# Side-chain replacements in a minibinder for an Apea-like HEPN domain protein

The target was an Apea-like HEPN domain-containing protein from Leuconostoc, possibly a single domain of it: MTLQDKIDPFLKDMQSCIEKGQYYAALTVALTLPDICASLDKNSFGNPAGERYENWMNQYFIHQNNYDQSLNAKDFYKLRCAYIHAGTDNISKKNNSILSRVRFTYGSNAIHRVGIQYSTENIFVLYLPCFCQEMRNSVIDFIGDSNNNETILNNSDKITLLINTDKPFSL

The starting design was a 69-residue minibinder: MNIWVIVDDDEDEIVLNIKFEDDDGDAYYTVYYDKDTEEYSIYTDPPDDEEHRRNIKYILRLLKYILSR

The binder's first strand paired with the target strand running from Arg113 to Tyr118. Binder Trp4 rested against target Gln69, Ser70, Gly115 and Phe124, while the binder's helix covered a largely hydrophobic surface including target Ile111, Ile116, Ile123 and Val125. Residues numbered 70 or higher always belong to the target.

All structures were predicted, and all outcomes came from comparing computed interfaces, not from measurements. Each mutant was built on and judged against the reference, the best design up to that point.

## The paired strand and its neighbors

The first mutant changed Trp4 to Ile, Val5 to Thr and Ile66 to Trp. Val5 had packed against target Ile116, and Ile66 against Ile123. It scored far below the reference. The pose shifted, with Ile4 taking over Val5's backbone bonds to Gly115 and Gln117, which suggested that the strand had slipped out of register.

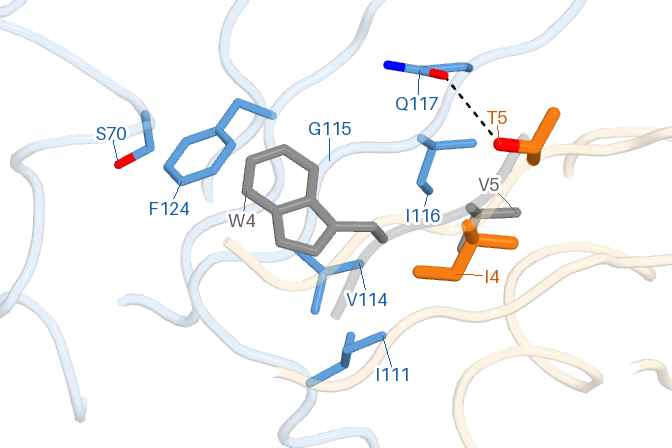
Trp4 to Ile and Val5 to Thr near target Gly115 and Gln117, with old side chains gray, new ones orange and target residues blue. In every panel, a dashed line is a polar contact in that particular model; the text goes by what most predictions agree on, which may be fewer bonds.

Next, Trp4 to Phe was paired with Glu11 to Pro, in a loop without lasting target contact. The pair was predicted to be neutral. Phenylalanine only grazed target Gln69 and Gly115, yet a smaller aromatic ring apparently sufficed.

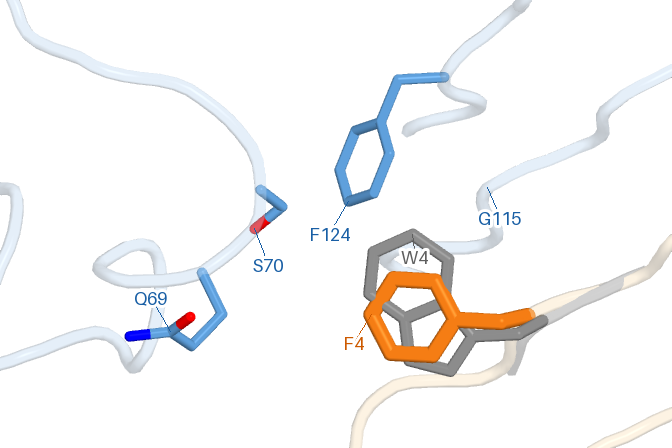
Trp4 to Phe beside target Gln69, Ser70, Gly115 and Phe124.

Ile3, which lay against target Val114, was changed to Leu, along with Trp4 to Ser and Ile66 to Leu. Predicted binding was much weaker. Leu3 preserved its contacts, but Ser4 and Leu66 scarcely reached the target, so lost packing was the likely cause.

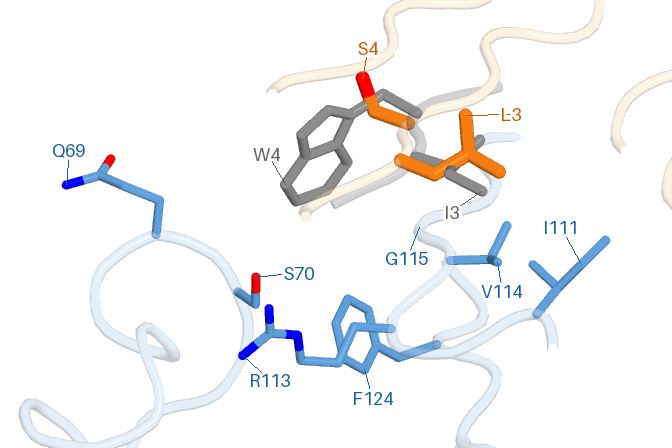
Ile3 to Leu and Trp4 to Ser near target Val114 and Phe124.

## The helix and the target loop around Ala110

Ile3 to Ser came with Tyr58 to Asn and Leu63 to Trp. Tyr58 had leaned on target Asn109 and Ile111, and Leu63 on Ile116. This mutant was predicted to bind more tightly and became the reference. Asn58 hydrogen-bonded to the Ala110 backbone, Trp63 met Tyr118, and Ser3 maintained the strand pairing. A short polar side chain may have suited the loop, though no replacement was tested alone.

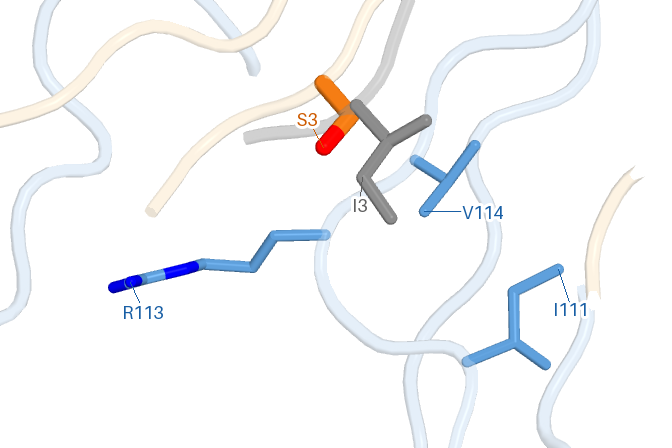
Ile3 to Ser beside target Ile111, Arg113 and Val114.

Met1 to Gly, Val7 to Tyr and Asn58 to Gln altered the loosely engaged terminus, a contact with target Tyr118 and the Ala110 bond, respectively. The calculation strongly disfavored them. Tyr7 added packing on Ile116, but Gln58 traded Ala110 for Asn109 and Ile111, and binder Ile59 left Val114. The larger side chains may have displaced the helix.

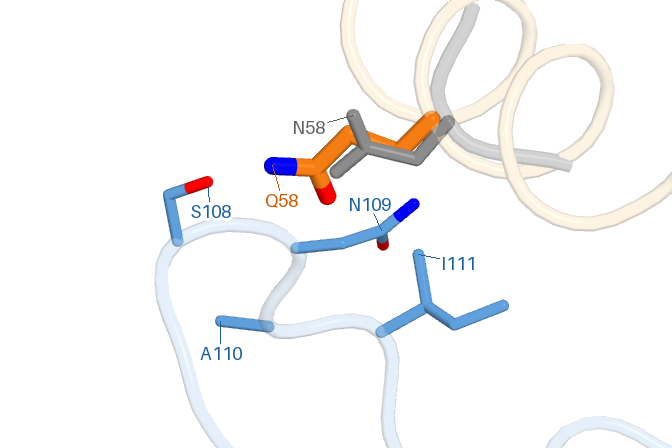
Asn58 to Gln at the target loop from Ser108 to Ile111.

Ser3 to Ile restored the original neighbor of target Val114, while Leu62 to Val shortened a residue that only brushed Asn109. The mutant scored above the reference, and both replacements were carried forward. Val62 settled against Asn109 and Ile111, and binder Arg61 gained a hydrogen bond to Asn109. Either a closer helix fit or isoleucine's preference for strands could have contributed.

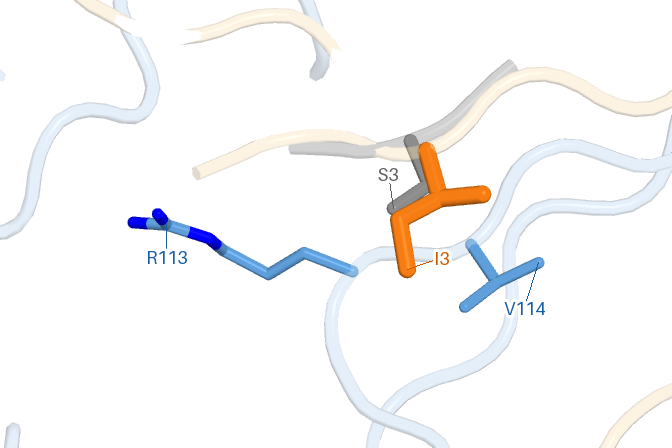
Ser3 to Ile next to target Arg113 and Val114.

Met1 to Arg, Ile59 to Val and Leu67 to Phe followed. Met1's backbone had bonded to target Arg113, Ile59 had touched Val114, and Leu67 had sat among Ile116, Tyr118 and Ile123. The result was expected to be a weaker binder. Phe67 added Glu121, but Val59 moved to Ile111 and the Asn58–Ala110 and Arg61–Asn109 bonds disappeared, perhaps through repacking of the helix.

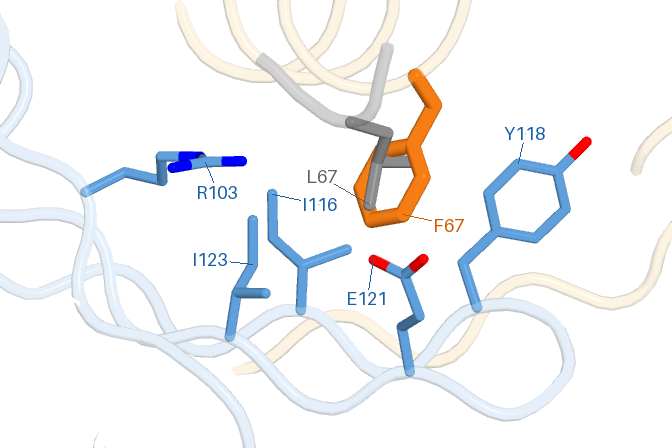
Leu67 to Phe among target Ile116, Tyr118, Glu121 and Ile123.

## The flanks at Phe124, Asn109 and Arg103

Trp4, now against target Ser70, Gly115 and Phe124, was again changed to Phe, with Asp49 to Asn outside the interface. The mutant scored level with the reference. Phe4 packed only on Ser70, again suggesting that the larger ring was dispensable.

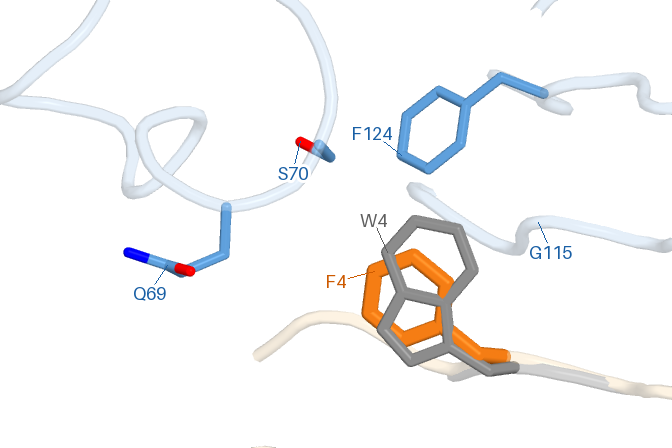
Trp4 to Phe near target Ser70 and Phe124.

Arg61 to Phe and Arg69 to Gln replaced residues bonded to target Asn109 and, through the backbone, Arg103. Together they were predicted to be deleterious. Phe61 touched Asn109 without a hydrogen bond, the glutamine made no lasting contact, and binder Asp9 lost its bond to Tyr118. Packing seemed a poor substitute for these polar links.

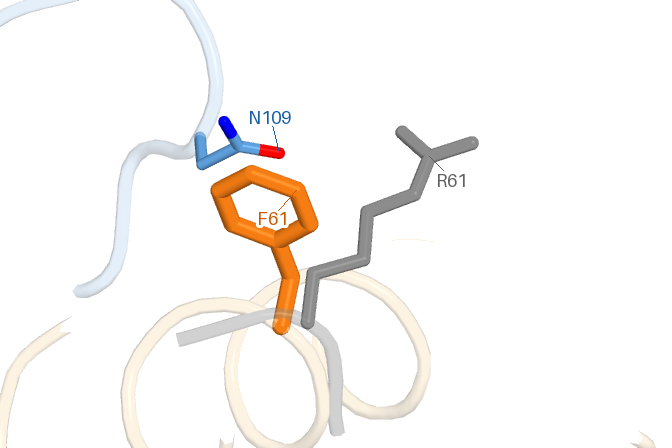
Arg61 to Phe beside target Asn109.

Arg69 to Gln was then combined with Trp4 to Phe and with Glu38 to Gly, a position lacking stable target contact. Predicted binding was essentially unchanged. The glutamine kept the backbone bond to Arg103, and its tolerance here pointed to Phe61 as the previous mutant's likelier problem.

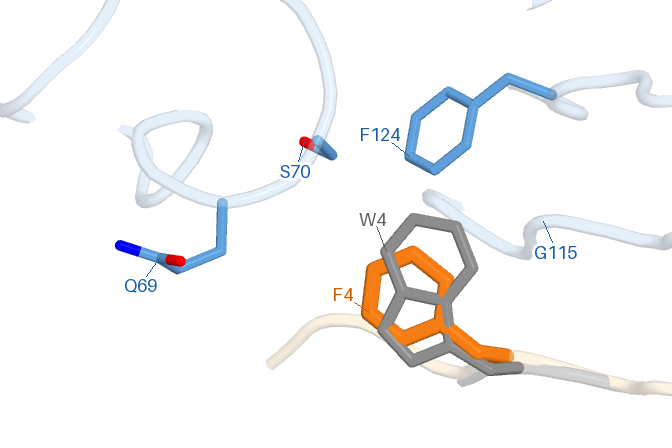
Trp4 to Phe facing target Gln69, Ser70, Gly115 and Phe124.

## The start of the strand and the helix face

Asn2 to Leu and Glu21 to Gln changed residues that skimmed target Gln69, while Ile59 to Lys changed a partner of Val114. The mutant was predicted to bind much more weakly. Leu2 gained packing around Phe124, but Lys59 made only glancing contact and Asn58 lost its Ala110 bond. A charge probably fitted poorly against hydrophobic Val114.

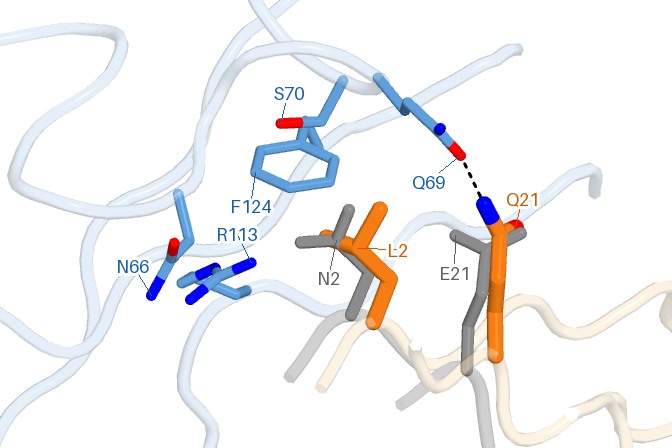
Asn2 to Leu and Glu21 to Gln near target Gln69, Ser70 and Phe124.

Asp9 to Glu, Asn58 to Tyr and Ile66 to Leu came next. Asp9 had bonded to target Tyr118 and Asn58 to Ala110, while Ile66 had covered Thr105, Ile111 and Val125. The calculation disfavored the set. Glu9 behaved like aspartate, but Tyr58 lacked the Ala110 bond and Leu66 packed only on Ile111, either of which could explain the drop.

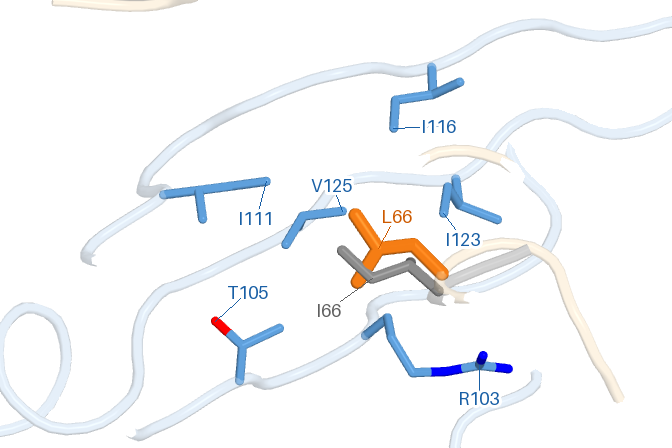
Ile66 to Leu among target Thr105, Ile111 and Val125.

Asn2 to Tyr and Glu21 to Asn, both at lightly engaged positions, accompanied Val7 to Tyr beside target Tyr118. This mutant scored far below the reference. Its pose was too uncertain for contacts to explain why, although Tyr7 had also appeared in an earlier large loss.

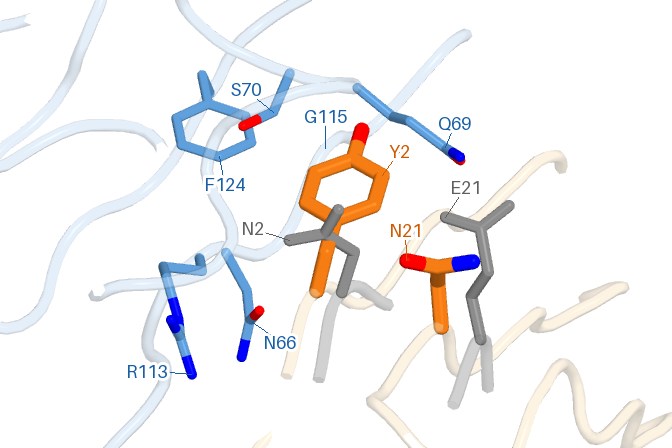
Asn2 to Tyr and Glu21 to Asn with target Gln69, Arg113 and Phe124.

Asn2 to Thr was joined by Val62 to Asp and Leu67 to Asp, whose target partners had included Ile111 and Ile116, respectively. The combination was predicted to be strongly deleterious. Asp62 bonded to Asn109 but left Ile111, and Asp67 retained only Tyr118. Placing carboxylates on a hydrophobic surface was probably costly, since they must shed water to pack there.

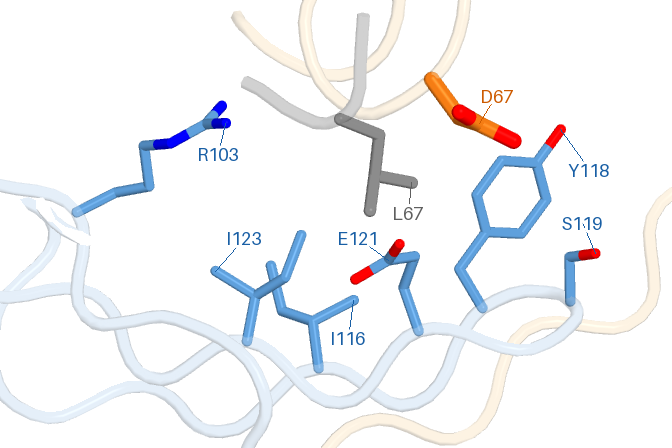
Leu67 to Asp near target Ile116, Tyr118 and Ile123.

Ile3 to Val trimmed a neighbor of target Val114, and Arg61 to Tyr replaced the hydrogen-bond partner of Asn109. Weaker binding was predicted. Val3 held the same contacts, whereas Tyr61, like Phe61, touched Asn109 without bonding, making the ring the likelier cause.

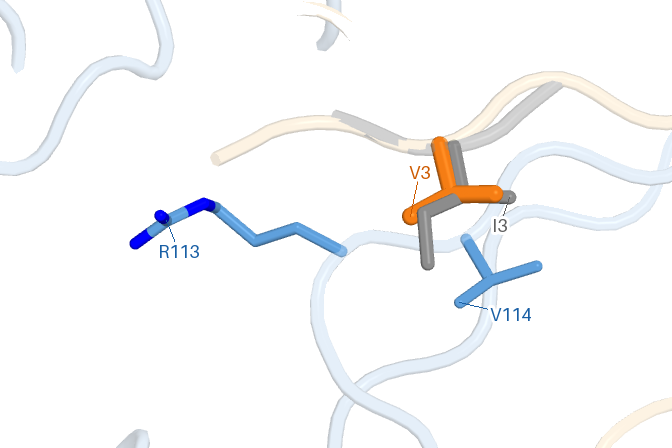
Ile3 to Val beside target Arg113 and Val114.

Asn58 to Leu and Ile66 to Val changed the residues on target Ala110 and the Val125 patch. The pair scored below the reference. Leucine's side chain could not hydrogen-bond to Ala110, and Val66 packed only on Ile123. Both losses may have mattered.

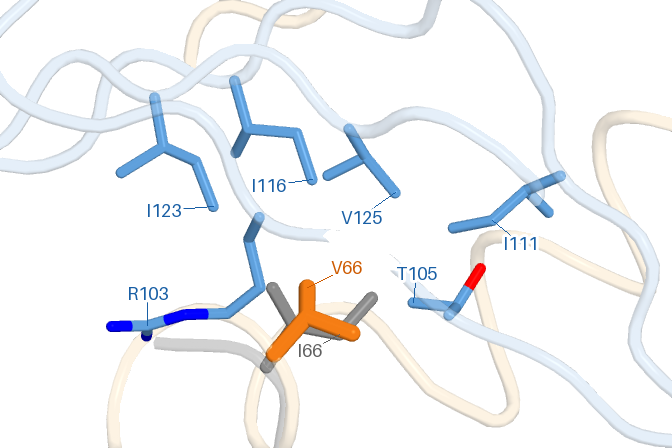
Ile66 to Val among target Thr105, Ile111, Ile123 and Val125.

## The Ser70 patch and the helix end

Asn2 to Trp and Trp4 to Val moved the tryptophan from its place against target Phe124 to a loosely engaged position. The mutant was expected to be a much weaker binder. Trp2 took Ile3's backbone bonds and Val4 took Val5's. This echoed the first mutant's slip, suggesting that an aromatic residue at position 4 helped set the register.

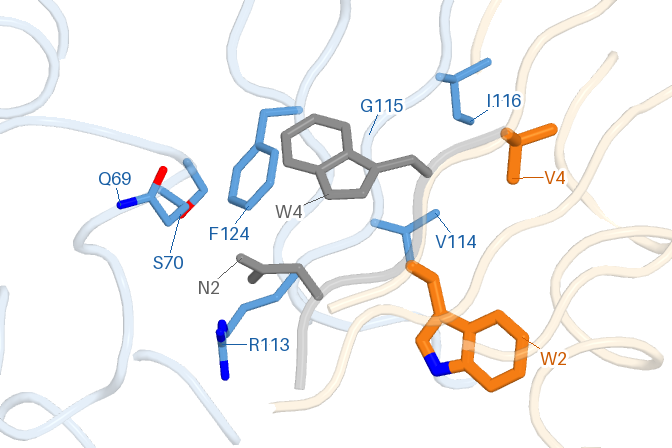
Trp4 to Val and Asn2 to Trp along target Arg113 to Ile116.

Glu21 to Val, Arg61 to Asn and Arg69 to Gln altered a faint contact with target Gln69 and the partners of Asn109 and Arg103. The calculation showed no clear preference. Val21 and the glutamine made little contact, but Asn61 still bonded to Asn109, implying that hydrogen bonding mattered more there than charge.

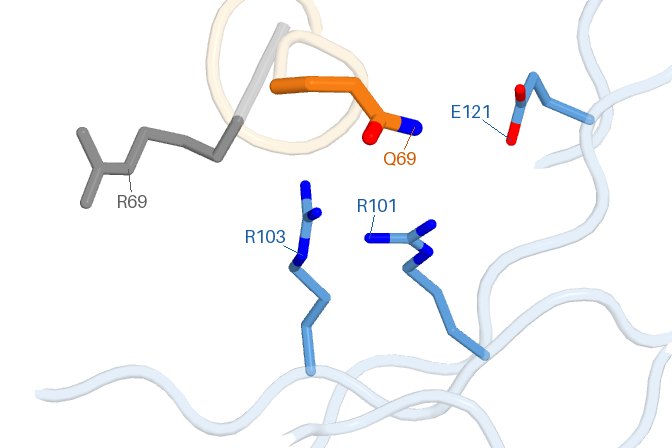
Arg69 to Gln near target Arg101, Arg103 and Glu121.

Ile6 to Phe and Glu21 to Arg changed residues that grazed target Gln117 and Gln69, and Leu67 to Asp revisited the Ile116 patch. The mutant was strongly disfavored by the calculation. Phe6 packed on Gln117 and Arg21 bonded to target Gln69, but Asp67 hardly reached Tyr118 and binder Trp4 lost its packing. The new peripheral contacts apparently could not offset the lost hydrophobic ones.

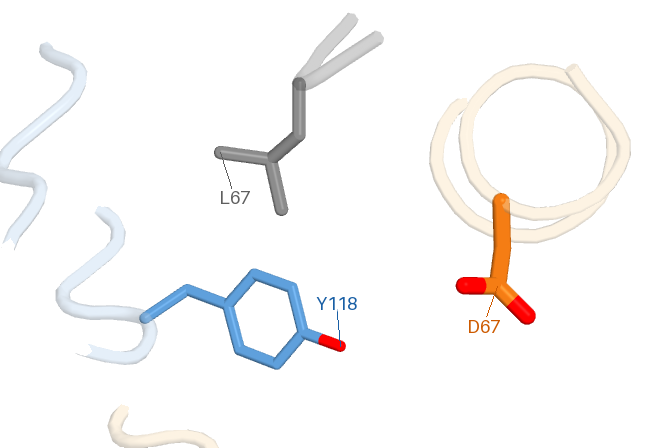
Leu67 to Asp beside target Tyr118, with the old binder laid onto the new pose.

## The interface as a whole

The best design carried Tyr58 to Asn, Leu62 to Val and Leu63 to Trp, and scored far above the start with a confidently predicted interface: MNIWVIVDDDEDEIVLNIKFEDDDGDAYYTVYYDKDTEEYSIYTDPPDDEEHRRNIKNILRVWKYILSR

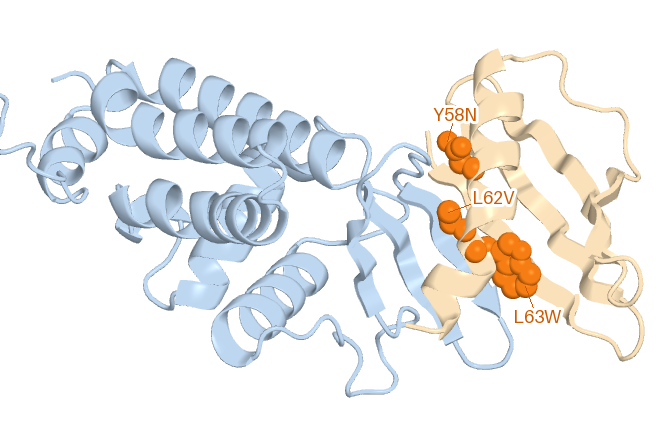
The final complex, with the target pale blue, the binder pale orange and side chains that differ from the start as orange spheres.

The predictions favored a binder strand whose Ile3, Val5 and Val7 paired with target Arg113, Gly115 and Gln117, with Trp or Phe at position 4. On the helix, they favored hydrogen-bonding side chains toward the target loop, Asn at 58 and Arg or Asn at 61, beside an aliphatic face of Ile59, Val62, Ile66 and Leu67. Trp63 was retained but made no firm contact in the final model, leaving its role uncertain.

The calculation disfavored mutants with a nonaromatic residue at 4, tyrosine at 7, a ring at 61, or a charge at 59, 62 or 67. Because replacements always came in groups, these preferences remained inferences, best supported where a pattern recurred.